The binder covers a patch of a DUF1330 domain-containing protein from Pseudomonadota where a helical stretch meets strands and loops, mixing nonpolar side chains with polar and charged ones. The binder is an antibody Fv, and its VH and VL chains are each numbered sequentially.

Target: MAAYVVITREKTLDPAKLDEYKQVAPATFERHPVMMLASHGRKEVVEGPPIDEILILEFASYDEAIAWYRSPEYQAVSETRLQGGEYRIIITEGLTAM

Starting design: VH: EVQLVQSGAEVKKPGSSVKVSCKASGGNIRNYGLSWVRQAPGQGLEWMGAIYLGFDTPNYAQKFQGRVTITADESTSTAYMELSSLRSEDTAVYYCARSKNYSLNFLYWGQGTLVTVSS VL: NFMLTQPHSVSESPGKTVTISCTRSSGSITSFYVQWYQQRPGSAPTTVIYEDDERPSGVPDRFSGSIDSSSNSASLTISGLKTEDEADYYCQSLDNSGTSAVFGGGTKLTVL

Structure prediction before any mutation:
Amino acid sequence: MAAYVVITREKTLDPAKLDEYKQVAPATFERHPVMMLASHGRKEVVEGPPIDEILILEFASYDEAIAWYRSPEYQAVSETRLQGGEYRIIITEGLTAM
Amino acid sequence: EVQLVQSGAEVKKPGSSVKVSCKASGGNIRNYGLSWVRQAPGQGLEWMGAIYLGFDTPNYAQKFQGRVTITADESTSTAYMELSSLRSEDTAVYYCARSKNYSLNFLYWGQGTLVTVSS
Amino acid sequence: NFMLTQPHSVSESPGKTVTISCTRSSGSITSFYVQWYQQRPGSAPTTVIYEDDERPSGVPDRFSGSIDSSSNSASLTISGLKTEDEADYYCQSLDNSGTSAVFGGGTKLTVL
């Protein structure tokens, strides 16, 4: 079953650090195939606190999403991401694909 | 059915700029990186940079930082490379190349665009 | 400054086997994948090997890629050489930061 990673940036702290993160983040998927379902598109927070950005990633399985997030290569770049913003990241298993 | 179709050849004067387009088909441009690679006559391949539209960022080779601008238009699935302050050494064939995903392994290549810089 | 070094030229007879080397000047060859591209005169490059040893669909199994960590190098091996294999061959990998692609200088293969 596919799995989804829902990423929200709750606050932007340092845009320069986010730019640095964006330069290195693509390489972390070299061994962890991913599909972006939502990134930098039109959004509206219809209920709840504001957010600055949302991304939705799809992986082939829950275990693969976890393996990417916990990988040494991703964990190394995530320190720069956390200097750039405050995030909520949720990994959830999906239903059978339709 | 991935296809990369580039704009036609250009003749430019030193000091001017050139903008080459690369129309991509097959897949969503947000889900892969698109690179520009050039080849001067009789020379090897040289990576200029990439755009990762899904990450909203370009990434440039150090040699071209400040002279190259790589952009993409998702609505037309078209990437662009603009090189400014042209010199005769910039005479080359310019290729766009597409990765499998976000990696810089180029599985698909455009046909190339000859840019000639001469006075 | 980081480099991928290839021999300038190699030659071999039809039916024989040739190996083209690609040596990394700094950092480990195993840190990032190596690709191999074929370019015939007047044509765009095409990919013959990606991710060290994978062949794209349509590339014959007589093309193979390998990594040798002890010599810090990658190799493209072409067995059963055919005259249509005569081309320039480029290796490619990433710099030590993992953000930039770097090509080897290219190898002209002549099939005599």

At the start, VH Y52, F55 and Y102 gather around target P26, and the last two also reach target F29 and M36. VL Y33 lies against target E30 and R31. Every structure and outcome here is computed, not measured.

## Round 1: VL position 95

Predicted binding with VL D95->G holds, and the starting sequence remains the working design. Neither residue makes a lasting target contact from this spot in CDR-L3, which may be why the acidic side chain is dispensable.

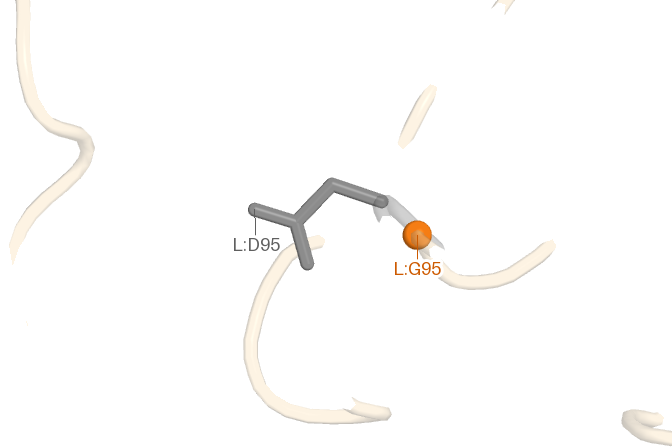
VL D95->G, with the old side chain gray and the new orange; target residues, blue in other close-ups, are too distant to appear. Only one of the repeated predictions is pictured each time, with dashes for its possible hydrogen bonds; the text follows the consensus of the predictions, so the two can differ.

## Round 2: VH position 102

The VH Y102->F variant looks like a better binder in the prediction and becomes the working design. Without its hydroxyl, the CDR-H3 ring still rests against target P26, F29, V34 and M36, and VH D56 gains a salt bridge to target K22. A purely nonpolar ring plausibly suits those hydrophobic neighbours better.

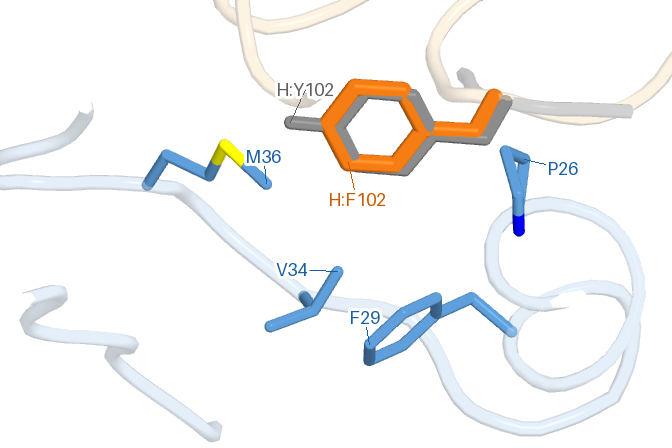
VH Y102->F beside target P26, F29, V34 and M36.

## Round 3: VH 54 and 59, VL 33

The VH G54->L + VH N59->Y + VL Y33->Q variant is predicted to bind much less strongly and is dropped. Beforehand, VH G54 hydrogen-bonds through its backbone to target S39, VH N59 touches target Q23, and VL Y33 engages target E30 and R31. The variant cannot be placed reliably on the target, and no single change can be blamed.

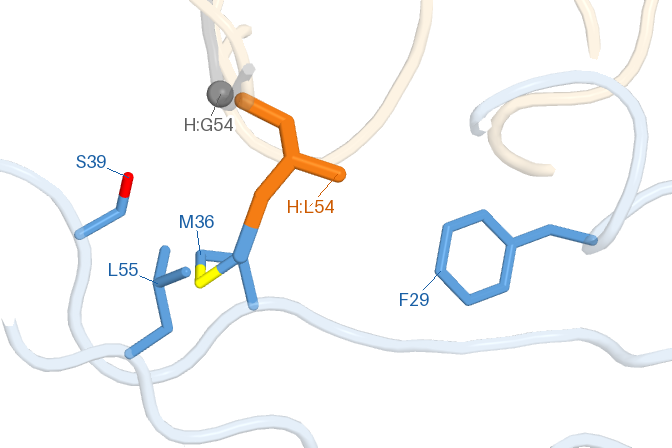
VH G54->L with target F29, M36, S39 and L55.

## Round 4: VH position 57

In terms of predicted binding, VH T57->P is a large step backward. Proline still touches target K22 but lacks threonine's hydrogen bond to target Q23, and the VH D56 salt bridge disappears. New contacts elsewhere with target E30 and R31 do not compensate. Proline's rigid backbone may also sit poorly in CDR-H2.

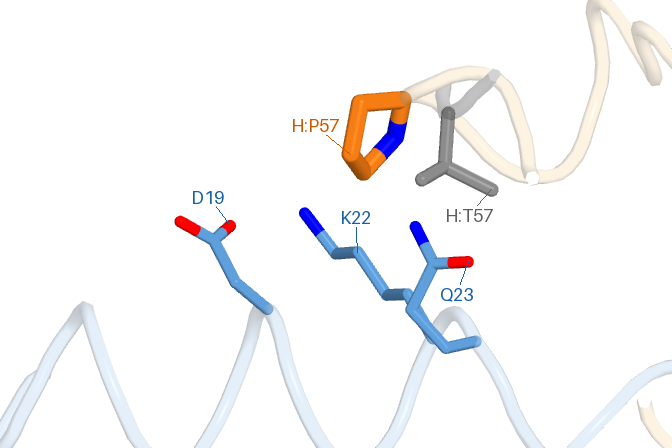
VH T57->P near target D19, K22 and Q23.

## Round 5: VH 30 and 56, VL 32

Modelled binding by VH R30->G + VH D56->E + VL F32->V trails far behind the working design. VH E56 keeps the salt bridge and adds a hydrogen bond to target H40, while VL 32 only grazes the target either way. However, VH R30's hydrogen bond to the target S39 backbone goes, and VH T57 leaves target K22. Those losses may outweigh the gain.

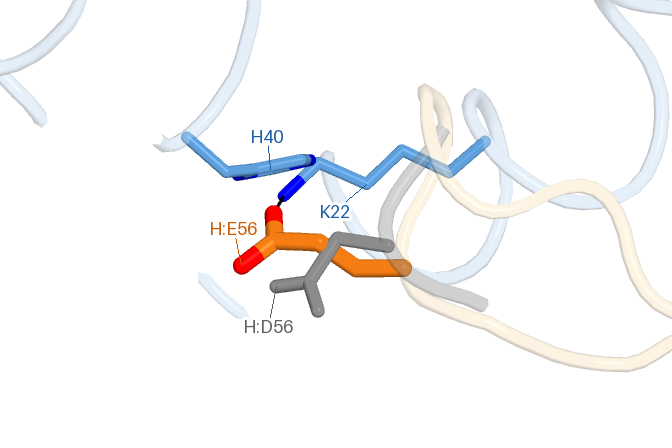
VH D56->E with target K22 and H40.

## Round 6: VH position 58

If tested, VH P58->A is expected to come out ahead, so it joins the working design. Proline's backbone hydrogen bond to target Q23 gives way to a faint contact, but neighbouring VH N59 now hydrogen-bonds to the Q23 backbone. Removing the proline ring may let the loop settle more comfortably.

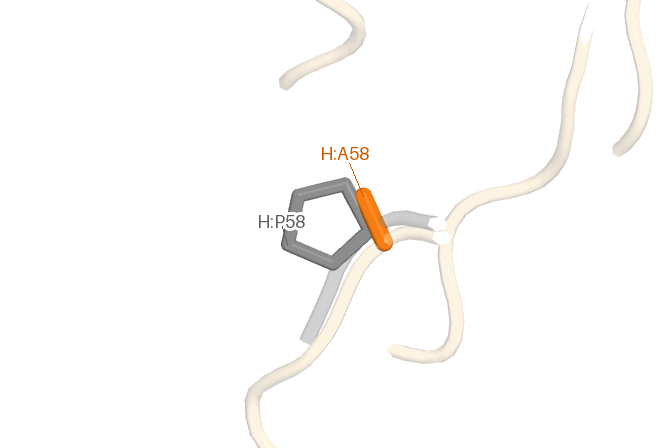
VH P58->A, with no target residue near enough to draw.

## Round 7: VL position 100

Computed binding with VL S100->A holds steady, and serine stays. Neither side chain consistently reaches the target, so the hydroxyl appears to contribute little.

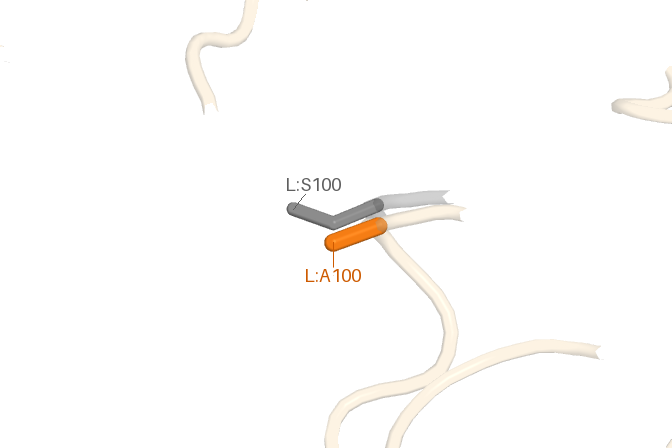
VL S100->A, with no target residue within drawing range.

## Round 8: VH position 58 again

The modelled VH A58->T variant looks like neither a better nor a worse binder, so alanine stays. Threonine restores the backbone hydrogen bond to target Q23, with added contacts elsewhere to target K22 and E30, yet brings no net gain. Escaping proline may matter more here than making that bond.

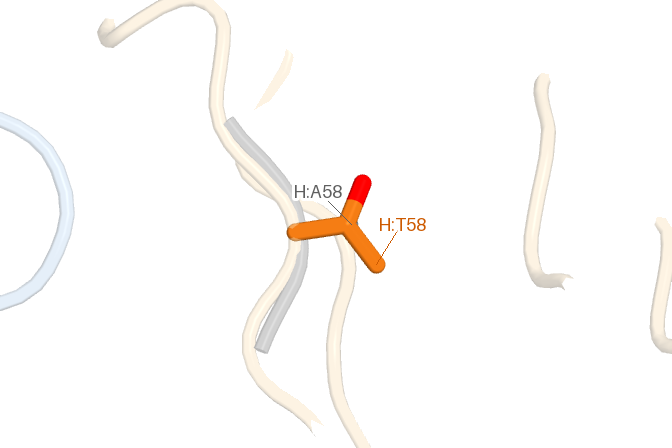
VH A58->T, with no target residue close enough to show.

## Round 9: VH 52, 53 and 55

The VH Y52->F + VH L53->P + VH F55->L variant probably binds more strongly, by the prediction, and all three changes are carried forward. VH F52 keeps tyrosine's contact with target P26, and VH P53 brushes target H40 where leucine had no steady partner. VH L55 gives up target A25 but retains P26, F29 and M36.

Packing also increases between VH D56 and target K22, VH F102 and target F29, and VH S103 and target E30. The reshaped loop may seat the whole binder more snugly, though the credit belongs to the combination.

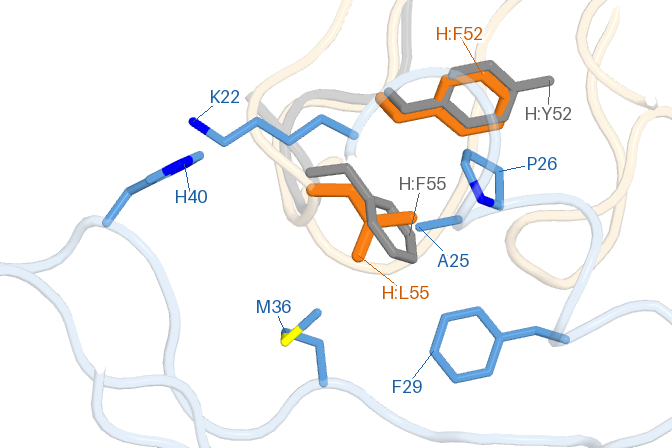
VH F55->L + VH Y52->F with target K22, A25, P26, F29, M36 and H40.

## Round 10: VH position 54

For predicted binding, VH G54->Y is a major step back. Glycine only skims the surface, whereas tyrosine presses against target P26 and M36 and makes a backbone hydrogen bond to S39. Meanwhile VH L55 loses target F29, and VH D56 loses its packing and salt bridge with target K22. Bulk here seems to displace useful neighbours, a reading also consistent with the leucine in round 3.

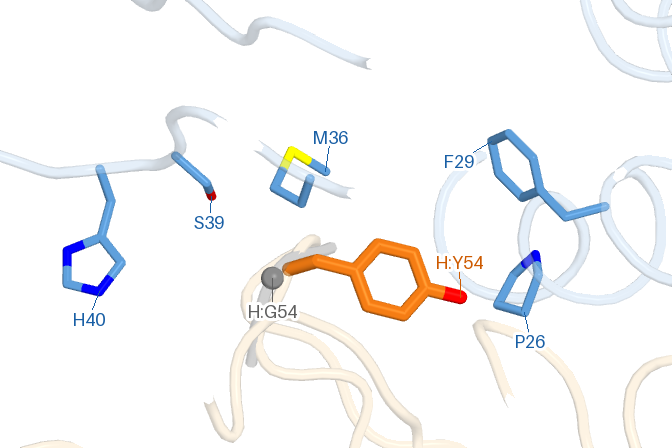
VH G54->Y among target P26, F29, M36, S39 and H40.

## Round 11: VH 55, VL 51 and 94

Computed binding by VH L55->D + VL E51->H + VL L94->H falls far short of the working design, and no dependable bound arrangement emerges. VL E51 has no steady contact to lose, and VL L94 only brushes target A27 and E30. Putting a charge where VH L55 meets hydrophobic target residues is a plausible cause, but this round does not isolate it.

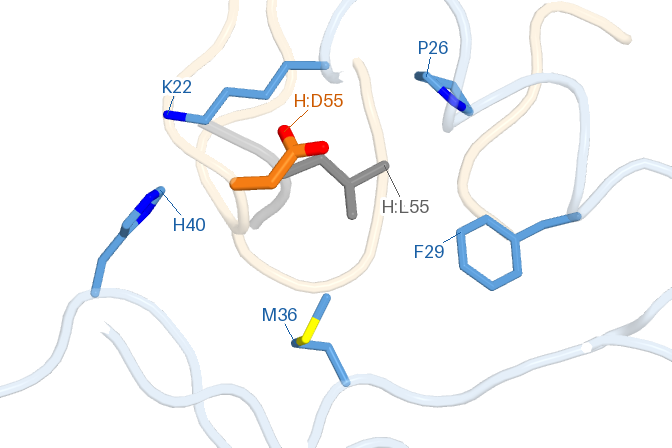
VH L55->D, overlaid on the earlier design's pose, with target K22, P26, F29, M36 and H40.

## Round 12: VH position 55

Put to the test, VH L55->S is expected to finish far behind the working design. Leucine's packing against target P26, F29 and M36 dwindles to glancing contacts with K22, P26 and H40. Other binder residues also lose packing against target K22 and Q23. Serine is probably too small and polar to cover this patch.

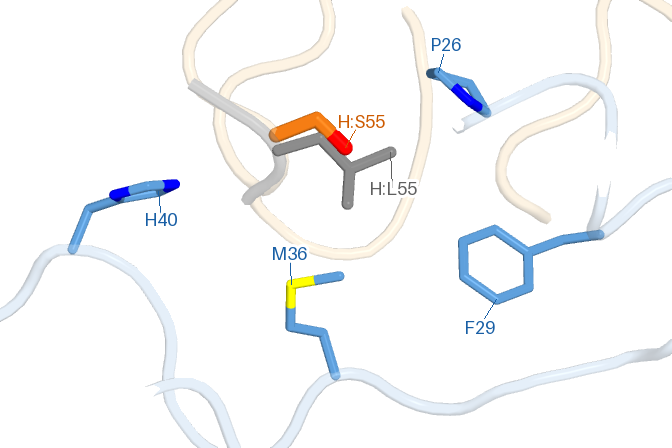
VH L55->S facing target P26, F29, M36 and H40.

## Round 13: VL position 32

Predicted binding with VL F32->R holds, and phenylalanine is retained. The ring lies against target E30, while arginine lightly touches A27, E30 and R31. This charged part of the site apparently accepts either side chain, and no salt bridge forms to favor arginine.

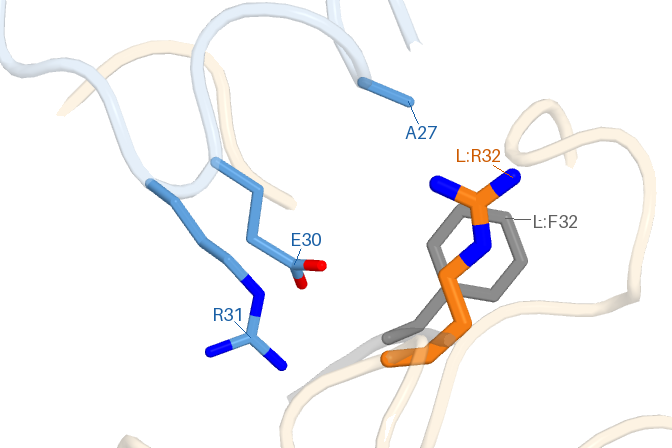
VL F32->R near target A27, E30 and R31.

## Round 14: VH 52, VL 31 and 33

The VH F52->S + VL S31->A + VL Y33->F variant looks like a much worse binder when modelled. Both VL positions keep their contacts with target E30 and R31, including the backbone hydrogen bond from VL 33. VH S52, however, loses the ring's contact with target P26, making it the leading suspect, though it is never tried alone.

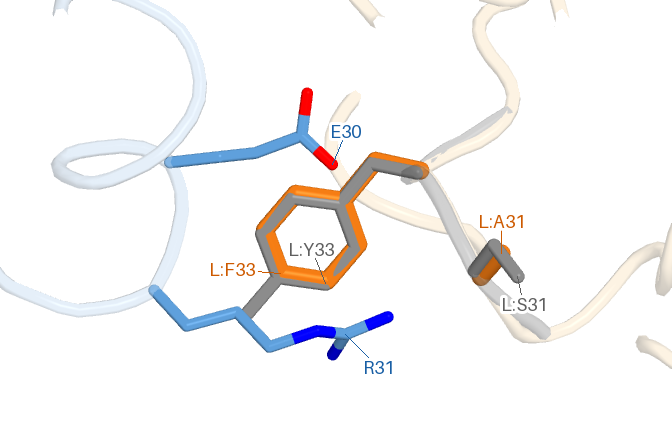
VL Y33->F + VL S31->A beside target E30 and R31.

## Round 15: VH 52, VL 94 and 99

The VH F52->L + VL L94->E + VL T99->I variant is predicted to bind far less strongly. Its position on the target is too uncertain to read contacts from. It removes the ring beside target P26, places an acid near target E30, and enlarges the residue touching target Q23 and V24. Any of these could contribute.

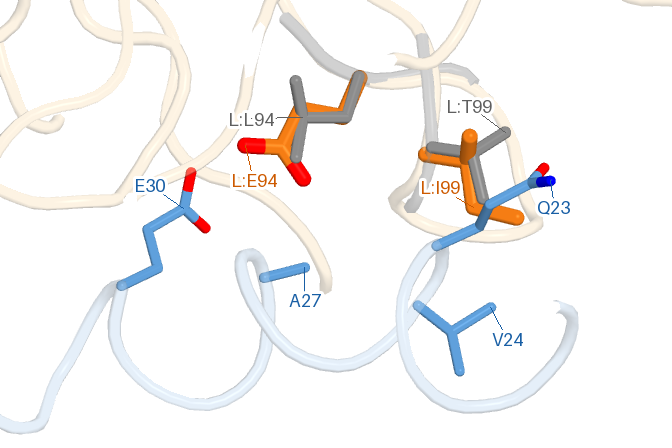
VL T99->I + VL L94->E, overlaid on the earlier design's pose, with target Q23, V24, A27 and E30.

## Round 16: VH position 59

In terms of computed binding, VH N59->G is a step backward. Asparagine lies against target Q23 and hydrogen-bonds to its backbone, while glycine hardly reaches it. VL T99 also loses target Q23, and VH S103 loses target E30, suggesting that the amide helps steady the binder along the helix.

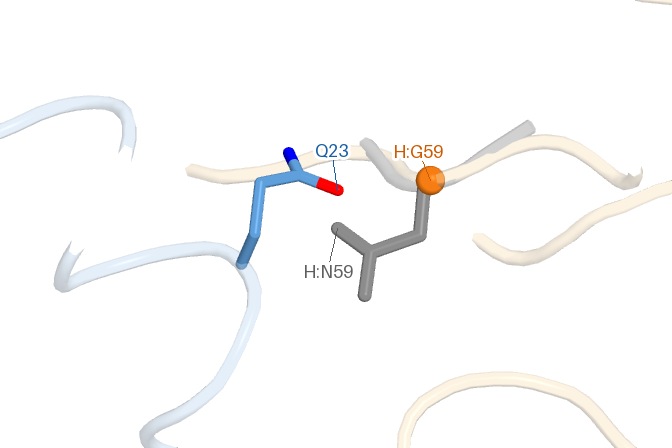
VH N59->G beside target Q23.

## Round 17: VL position 99

Predicted binding by VL T99->Y trails that of the working design. Both side chains touch target Q23 and V24. Elsewhere, VH T57 gains target P26 and VL F32 loses target E30. The larger ring may shift the binder, but the contacts do not clearly explain the decline.

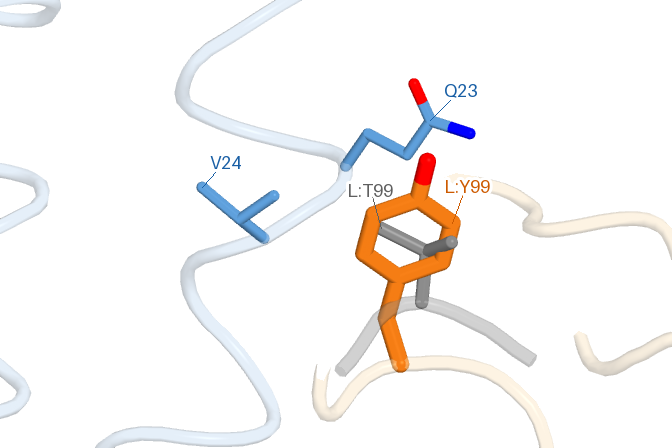
VL T99->Y with target Q23 and V24.

## What the predictions favor

The best design overall comes from round 9, and its predicted binding is far better than the starting design's. It carries VH Y52->F + VH L53->P + VH F55->L + VH P58->A + VH Y102->F, with VL unchanged.

Final design: VH: EVQLVQSGAEVKKPGSSVKVSCKASGGNIRNYGLSWVRQAPGQGLEWMGAIFPGLDTANYAQKFQGRVTITADESTSTAYMELSSLRSEDTAVYYCARSKNFSLNFLYWGQGTLVTVSS VL: NFMLTQPHSVSESPGKTVTISCTRSSGSITSFYVQWYQQRPGSAPTTVIYEDDERPSGVPDRFSGSIDSSSNSASLTISGLKTEDEADYYCQSLDNSGTSAVFGGGTKLTVL

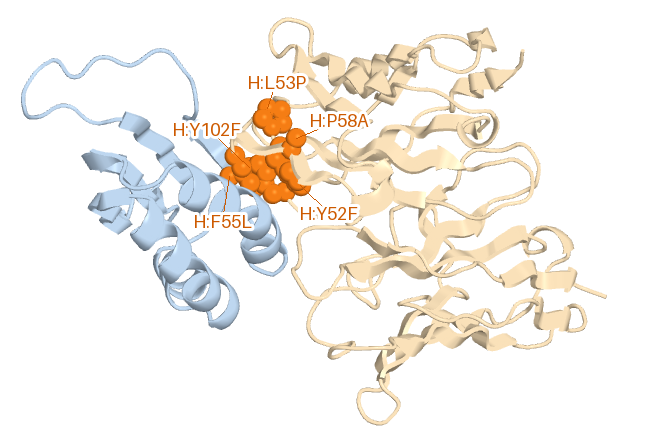
The final complex, with the target pale blue, the binder pale orange and side chains that differ from the start as orange spheres.

The predictions favor nonpolar cover for target P26, F29, V34 and M36, supplied together by phenylalanines at VH 52 and 102 and leucine at VH 55. Around that core they favor polar partners: VH D56 pairs with target K22, and VH N59 hydrogen-bonds to the target Q23 backbone. VH N31 meets target M35 and M36, and VL Y33 meets target E30 and R31, though neither is varied alone.

Smaller preferences in shape matter too: glycine over tyrosine at VH 54, threonine over tyrosine at VL 99, and alanine or threonine at VH 58. VL 32, 95 and 100 tolerate the single changes tried. The predictions argue against proline at VH 57 or 58, bulk at VH 54, removing the amide at VH 59, and small polar side chains at VH 55 and probably VH 52.